Mutating a helical minibinder against hemerythrin

The starting design is a 71-residue minibinder that lays its first helix across a largely helical surface of the target, a hemerythrin from Betaproteobacteria. Every structure and every change in binding described here comes from computational prediction, and none has been measured.

Target sequence: MRKEDPAGWSDDYSVGIPEIDEQHKTLFELVNKIHDAISAHQGSAASREVMDQLVEYTRVHFALEQNLMHTGNFPGYKEHCVLHTNLIDEVVSMQEKINSGKVAISFELLHFLRNWLSKHILVEDKQYARYFNTHGHDQFSNWARRSDEAMKKQRKKWWKFW

Starting binder sequence: MSEEKIDKLIEVQILAQVYRLEWIDGFRRYQRKKEDGDDDDDDAEKLLAAVKKKMKKDLEELEKMLKEILA

Folding the sequences together gives this model.
């Protein structure tokens, strides 16, 4: 459990849902781990492991958001799902290039990941947050909490970091 | 329906979304392999077959979970 906010996080990133904010902070932590691996000149295996963790966590996080948007009848649900798929595809494509040796782990990759995370939260996630702020915010927040708790019960089965 | 069963349904709903994202990822990897022209014999088709097999397995698991919840 986190005692303080990760480097790169600010309150501007908050979507007003504590469990979603914590998931976003975990994404910042994973990107920071890649930075640390680069700075410590760790081998490609260490950086690849953190990349795998980021991809896995991102999928579960996006799945939770998609379920919330779908259950809450967010009008932009289909469009948001496409944005999630495209973001995952970009990260996986880069992961494949790193694993094949075409692209080295670098600060360029870190810049890409930070920009990707920032845009996702400040542009894409804020859209559903603004919608639910006036369309059943308390019910949406309660559903987010129950969803996060349900996923924590299953982490040993499907996901290591939830 | 009890609150416990509702929590289990939430779990199944989120897992279904995880599987959906994994299926899409697999299909996009297949598409990239076909576009590259690096298809060594049937490597792309082996990937597609693996995606289809995983999809069938995932759907069977979701069905089993739903049956247990509704039993």
């Amino acid at each position: 459990m986190r005692k303080e906010d990760p480097a790169g996080w600010s309150d501007d990133y908050s979507v007003g849902i504590p469990e979603i904010d914590e998931q976003h902070k975990t994404l910042f932590e994973l990107v920071n781990k890649i930075h640390d691996a680069i700075s410590a000149h760790q081998g490609s295996a260490a950086s690849r492991e953190v990349m795998d963790q980021l991809v896995e966590y991102t999928r579960v996080h996006f799945a939770l958001e998609q379920n919330l948007m779908h259950t809450g009848n967010f009008p932009g649900y289909k469009e948001h799902c496409v944005l999630h798929t495209n973001l995952i595809d970009e990260v996986v494509s880069m992961q494949e290039k790193i694993n094949s040796g075409k692209v080295a782990i670098s600060f360029e990759l870190l810049h890409f990941l930070r920009n990707w995370l920032s845009k996702h939260i400040l542009v894409e996630d804020k859209q559903y947050a603004r919608y639910f702020n006036t369309h059943g915010h308390d019910q949406f927040s309660n559903w987010a909490r129950r969803s996060d708790e349900a996923m924590k019960k299953q982490r040993k089965k499907w996901w290591k970091f939830w | 329906m009890s609150e416990e069963k509702i929590d289990k349904l939430i779990e199944v709903q989120i897992l279904a979304q995880v599987y959906r994202l994994e299926w899409i990822d697999g299909f996009r990897r297949y598409q990239r392999k076909k576009e590259d022209g690096d298809d060594d014999d049937d490597d792309a088709e082996k990937l597609l077959a693996a995606v289809k097999k995983k999809m069938k397995k995932d759907l069977e698991e979701l069905e089993k979970m739903l049956k247990e919840i509704l039993a």

Near the beginning of the binder helix, E3 and D7 form salt bridges with target R146, and E11 hydrogen bonds to target Q154. Binder I10, I14, L15, V18 and L21 make a nonpolar stripe along the interface, beside which Q17 hydrogen bonds to target Q66 and Y77. Farther along, binder D25 pairs with target R59, while R28, R29 and R32 face a patch containing target N86, D89 and E96. Each design below is made from the best one so far, called the baseline, and compared with it.

1. E3K/R32Y ranks far lower than the starting design. In the baseline, binder E3 pairs with target R146, and binder R32 with target D89 and E96. Lysine brings a like charge toward the target arginine, while tyrosine removes a positive charge from the acidic patch. The mutant cannot be placed reliably on the target, and either mutation could be responsible.

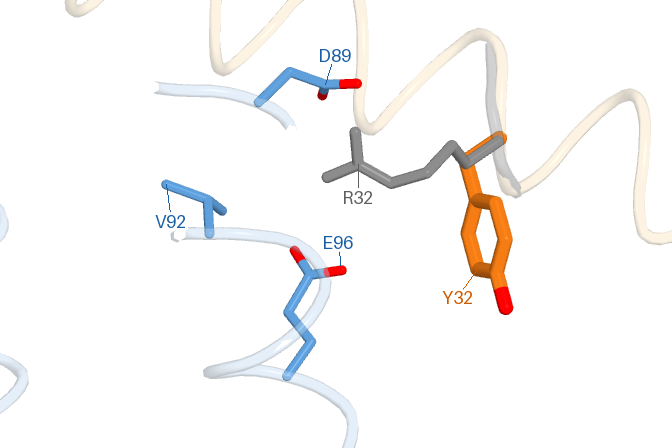
R32Y overlaid on the baseline pose near target D89, V92 and E96, with the old side chain in gray, the new one in orange and target residues in blue. Only one of the repeated predictions is pictured each time, with dashes for its possible hydrogen bonds; a bond that most other predictions lack is treated as absent in the text.

2. With R20S, predicted binding is weaker. Binder R20 only grazes target Q66 and C81, and serine makes no lasting contact. Elsewhere, binder L15 loses its packing against target W158, as does binder Q17 against target Q66. A long side chain at the rim may help seat the helix, although its own contacts explain little.

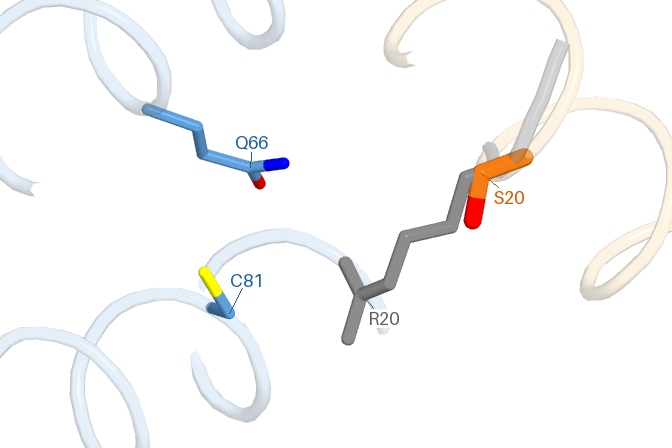
R20S beside target Q66 and C81.

3. I10L/E11N is a much poorer predicted binder. Binder I10 normally fits among target W143, R146 and S147, and binder E11 reaches target Q154. Leucine keeps the volume of isoleucine but branches differently, while asparagine is shorter than glutamate and uncharged. No dependable model of the complex emerges, and the two effects cannot be separated.

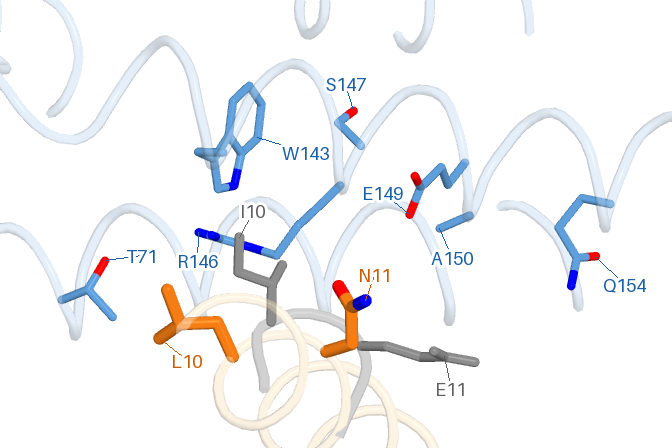
I10L/E11N among target residues including W143, R146, S147 and Q154.

4. E3D/Y19V gives a predicted loss. The shorter aspartate hardly reaches target R146, giving up the salt bridge and backbone hydrogen bond of binder E3. Neither tyrosine nor valine at binder position 19 holds a contact with the target. Although new contacts form elsewhere, binder L21 loses its packing against target F62. The missing salt bridge is a plausible cause, but Y19V could also act through the binder's own fold.

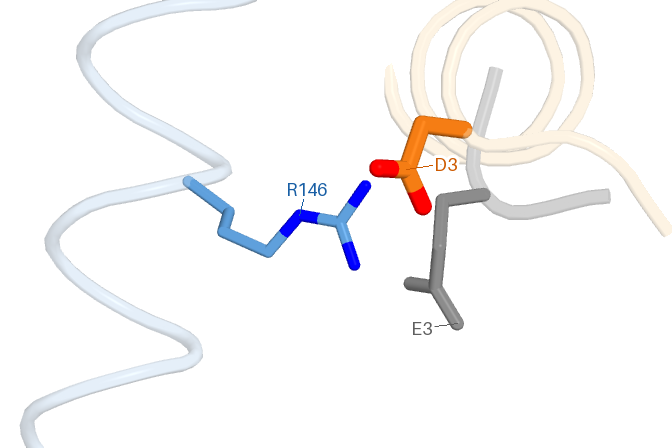
E3D beside target R146.

5. Predicted binding is much weaker for E11D/Q17M. Baseline Q17 rests against target A63 and Q66 and hydrogen bonds to Q66 and Y77, bonds that methionine cannot reproduce. Aspartate at binder position 11 may also fall short of target Q154. These remain inferences, since the mutant's position on the target is uncertain.

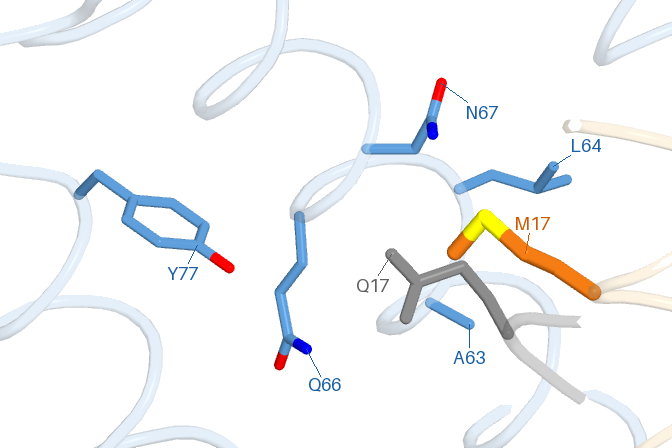
Q17M with target A63, L64, Q66, N67 and Y77.

6. I10V/R28E produces a large predicted loss. Valine trims a methyl group from the side chain lying against target W143, R146 and S147. Binder R28, which hydrogen bonds to target N86 and lies along T85 and D89, becomes an acid. Repulsion from D89 and looser packing could both contribute, but there is no trustworthy bound structure to consult.

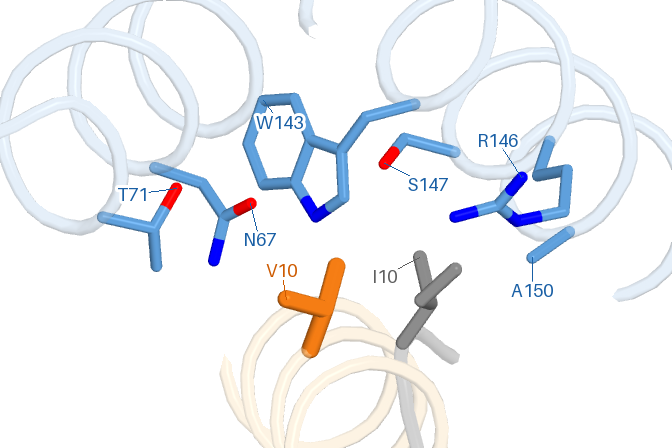
I10V among target residues including W143, R146, S147 and A150.

7. E11D/L21M ranks far below the baseline. Binder L21 occupies a site lined by target R59, F62, A63 and I88, which may suit a branched leucine better than a flexible methionine. The mutant has no well-defined placement, however, and it shares E11D with design 5. That mutation could account for both losses, so neither design shows methionine to be harmful by itself.

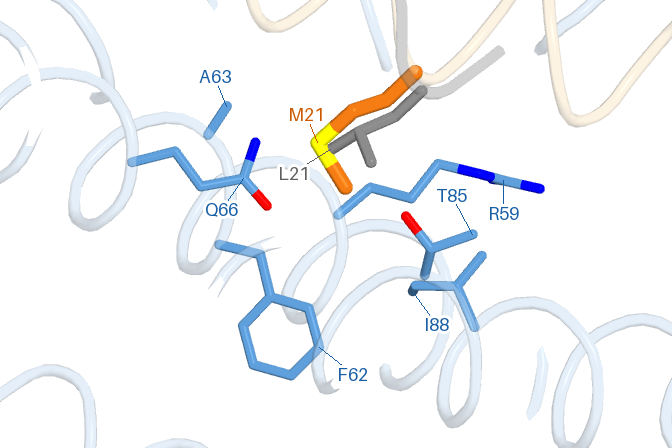
L21M among target residues including R59, F62, A63 and I88.

8. V18K makes a far poorer predicted binder. Binder V18 sits against target V60, A63 and W159, a nonpolar group offering no partner for a charge. The lysine mutant cannot be positioned with confidence. Here a single mutation accounts for the loss, probably because lysine is too long for the site and its charge is costly to bury.

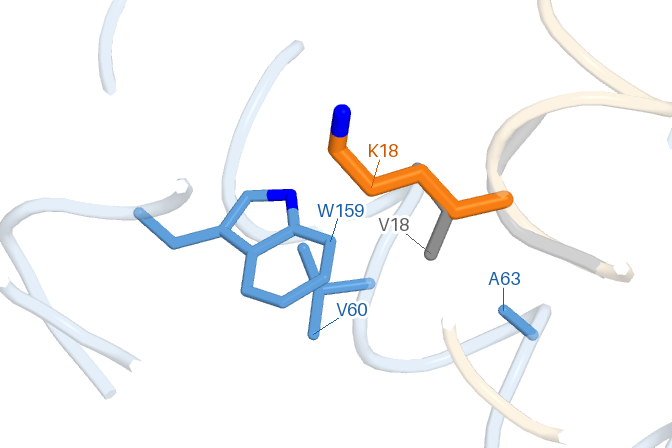
V18K overlaid on the baseline pose with target V60, A63 and W159.

9. Q13R ranks lower than the baseline. Binder Q13 only brushes target N67 and W143, whereas arginine packs against N67, makes a backbone hydrogen bond with it and also bonds to target T71. Meanwhile, packing is lost between binder Q17 and target Q66, and between binder R28 and target T85. The added contacts may come at the expense of fit farther along the helix.

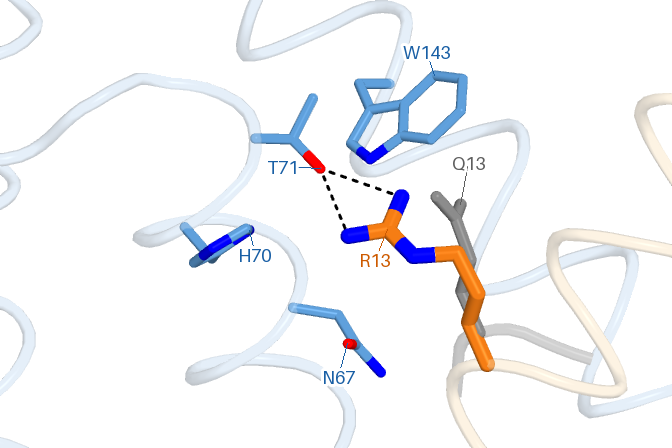
Q13R with target N67, H70, T71 and W143.

10. With E11A/D25S, predicted binding is stronger. Binder A11 gives up the hydrogen bond to target Q154 and nestles against A150 and W158, and neighboring I10 now reaches target A150 too. Binder S25 loses the salt bridge to target R59, but binder E22 takes it over, and binder R28 gains one with target D89. Binder Q17 loses its bond to target Y77. Alanine plausibly suits the nonpolar patch, while serine may relieve repulsion near D89, though neither is tested alone. Both mutations enter the baseline.

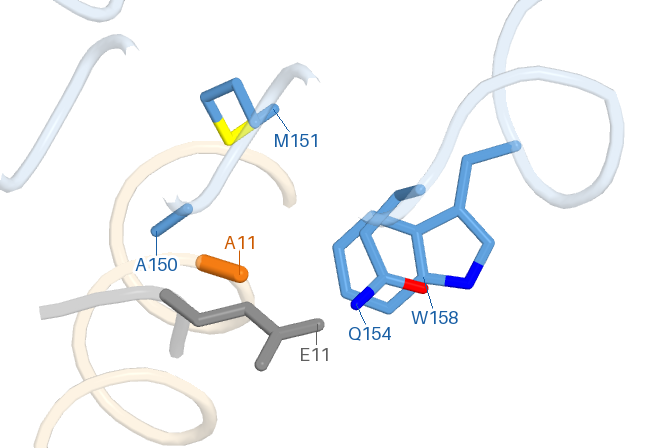
E11A with target A150, M151, Q154 and W158.

11. R20K leaves predicted binding about the same. Binder R20 has only a glancing contact with target Q66, and lysine has no persistent one. Taken with the loss for serine in design 2, this suggests that length or positive charge matters more here than a particular contact. The baseline keeps R20.

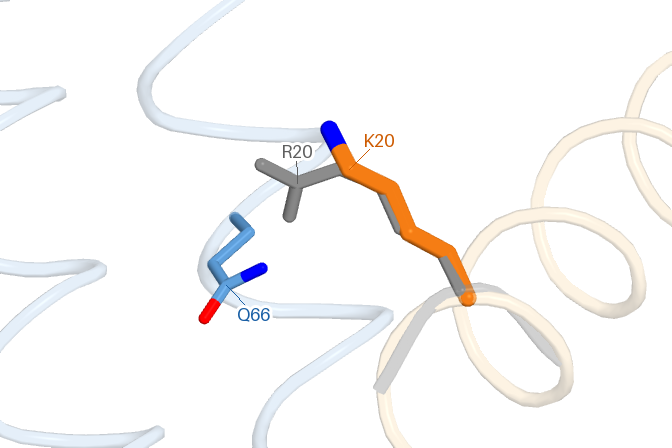
R20K beside target Q66.

12. For I14R/L15V, the predicted loss is large. Binder I14 is enclosed by target A63, L64, N67, S147 and M151, and binder L15 leans on target W158 and W159. Arginine would force a long, charged group into a largely nonpolar site, and valine would offer the tryptophans less surface. Either could explain why no reliable complex is predicted.

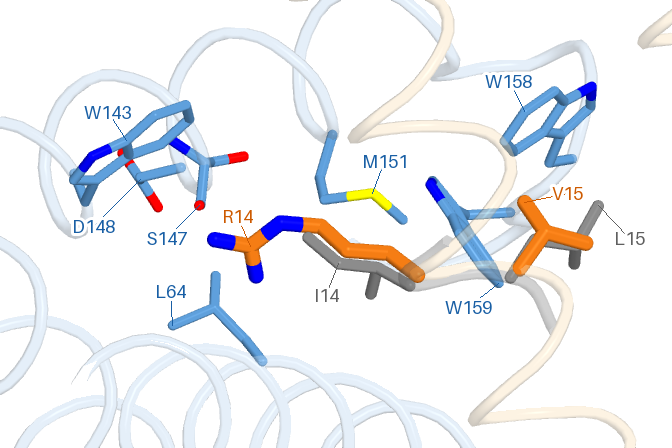
I14R/L15V overlaid on the baseline pose among target residues including L64, S147, M151, W158 and W159.

13. E3R/I24Y ranks much lower. The first mutation reverses the charge that pairs with target R146, and the second puts a bulky ring where binder I24 just meets target T85. The mutant's bound arrangement is unresolved. As in design 1, a positive residue at binder position 3 accompanies a large loss, which is consistent with repulsion, though each design carries a second mutation.

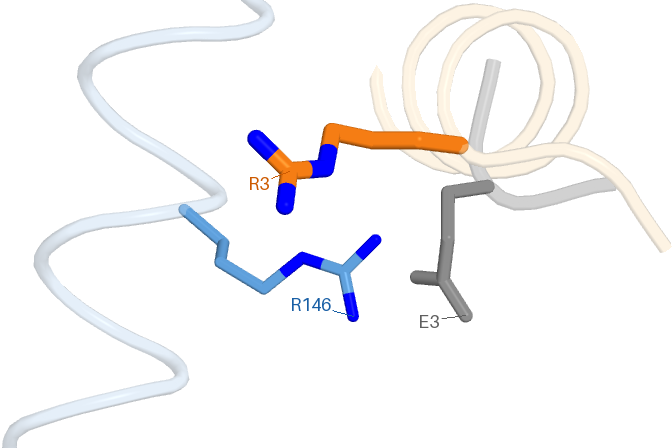
E3R overlaid on the baseline pose beside target R146.

14. A11V ranks about level with the baseline. Binder A11 contacts target A150 and W158, while valine contacts A150, Q154 and W159. Binder Q17 regains its bond to target Y77, but binder I10, I14 and V18 each lose some packing. The exchanges appear to balance, suggesting room for either small nonpolar residue. Alanine is retained.

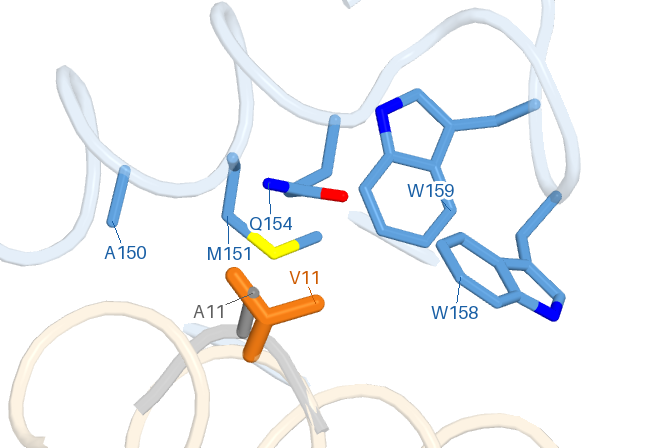
A11V with target A150, M151, Q154, W158 and W159.

15. Q13Y/I14F is a much poorer predicted binder. Binder Y13 settles against target N67. Binder F14 keeps most of isoleucine's partners but trades target M151 for W158, and binder Q17 loses its packing against target A63. These modest changes do not readily explain so large a loss. The rings may crowd the interface, but their separate effects are unknown.

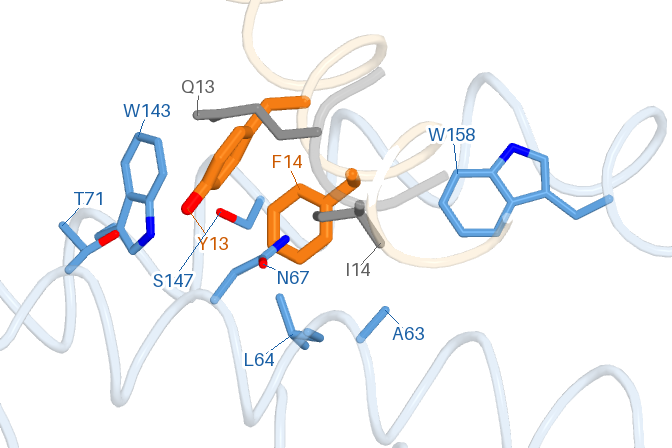
Q13Y/I14F among target residues including A63, L64, N67, S147 and W158.

16. I24L brings no clear predicted gain or loss. Leucine rests more fully against target T85 than isoleucine does, and binder Q13 gains a hydrogen bond to target N67. This peripheral position seems to accept either shape, with little reward for the extra contact. The baseline keeps I24.

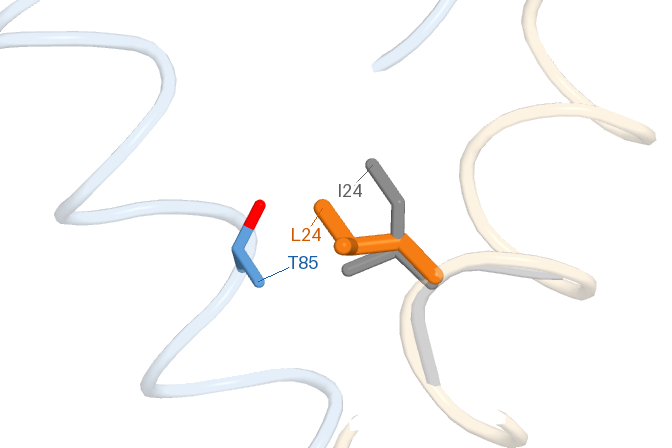
I24L beside target T85.

17. R29S is a better predicted binder. Binder R29 lies against target E96 and forms a salt bridge with it, which serine replaces with a hydrogen bond. Target R59 loses its salt bridge to binder E22 but now bonds to binder S25 and packs with binder L21, while binder R32 gains contact with target S93. The smaller side chain may let this end of the helix settle more favorably, despite some packing lost at binder I14 and R28. R29S joins the baseline.

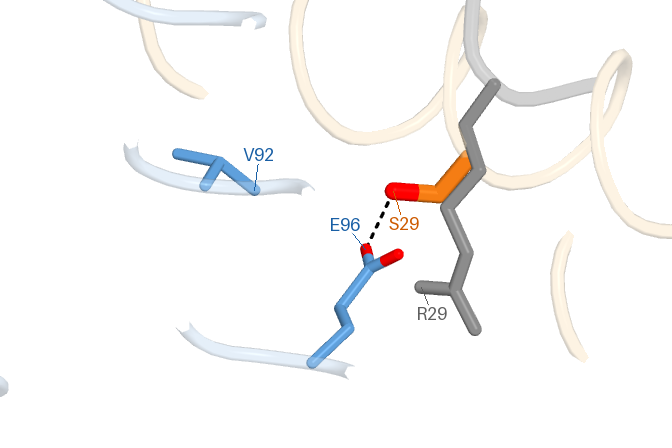
R29S with target V92 and E96.

18. With K8A, predicted binding is essentially unchanged. Neither lysine nor alanine at binder position 8 maintains contact with the target, so this charge probably contributes little to the interface. The mutation is not carried forward.

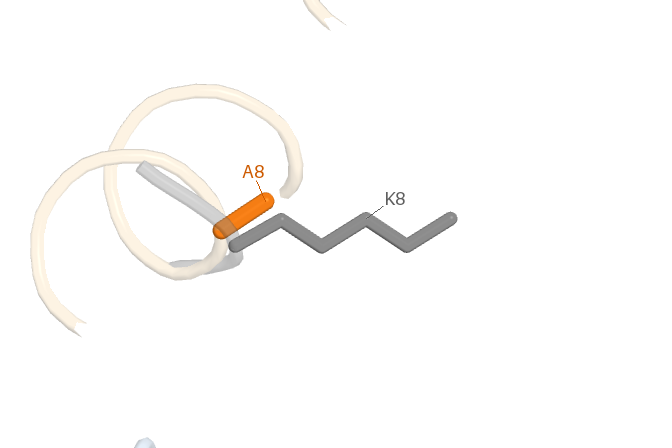
K8A, with no target residue near enough to be drawn.

The best design overall is design 17, which carries E11A/D25S/R29S. It ranks higher than the starting design, and its interface is predicted with confidence.

Final binder sequence: MSEEKIDKLIAVQILAQVYRLEWISGFRSYQRKKEDGDDDDDDAEKLLAAVKKKMKKDLEELEKMLKEILA

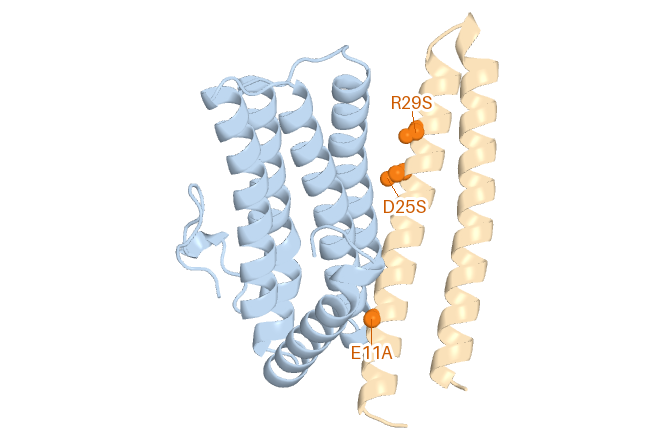
The whole final complex, with the target in pale blue, the binder in pale orange and the side chains changed by E11A/D25S/R29S as orange spheres.

Against this target, the predictions favor a helix with a stripe of aliphatic side chains. Binder I10 fits beside target W143, I14 against L64 and M151, V18 against V60 and W159, and L21 against A63 and I88. Binder A11, V12 and L15, with M65 from the second helix, gather around target W158. Alanine and valine serve about equally at position 11. Lysine at position 18 is strongly disfavored, and arginine or phenylalanine at 14 and aspartate or asparagine at 11 are suspect, though tested only alongside other mutations.

Around that stripe, the predictions favor complementary polar groups: acids at binder positions 3 and 7 for target R146, glutamine at 17 for target Q66 and Y77, and arginines at 28 and 32 for the patch around target D89 and E96. Charge reversals at either end appear only in much poorer predicted binders. A long, positive side chain is preferred to serine at position 20, whereas serine is favored at 29 and, in combination with A11, at 25. Enlarging position 13 is best avoided, since even with new contacts it brings no predicted gain.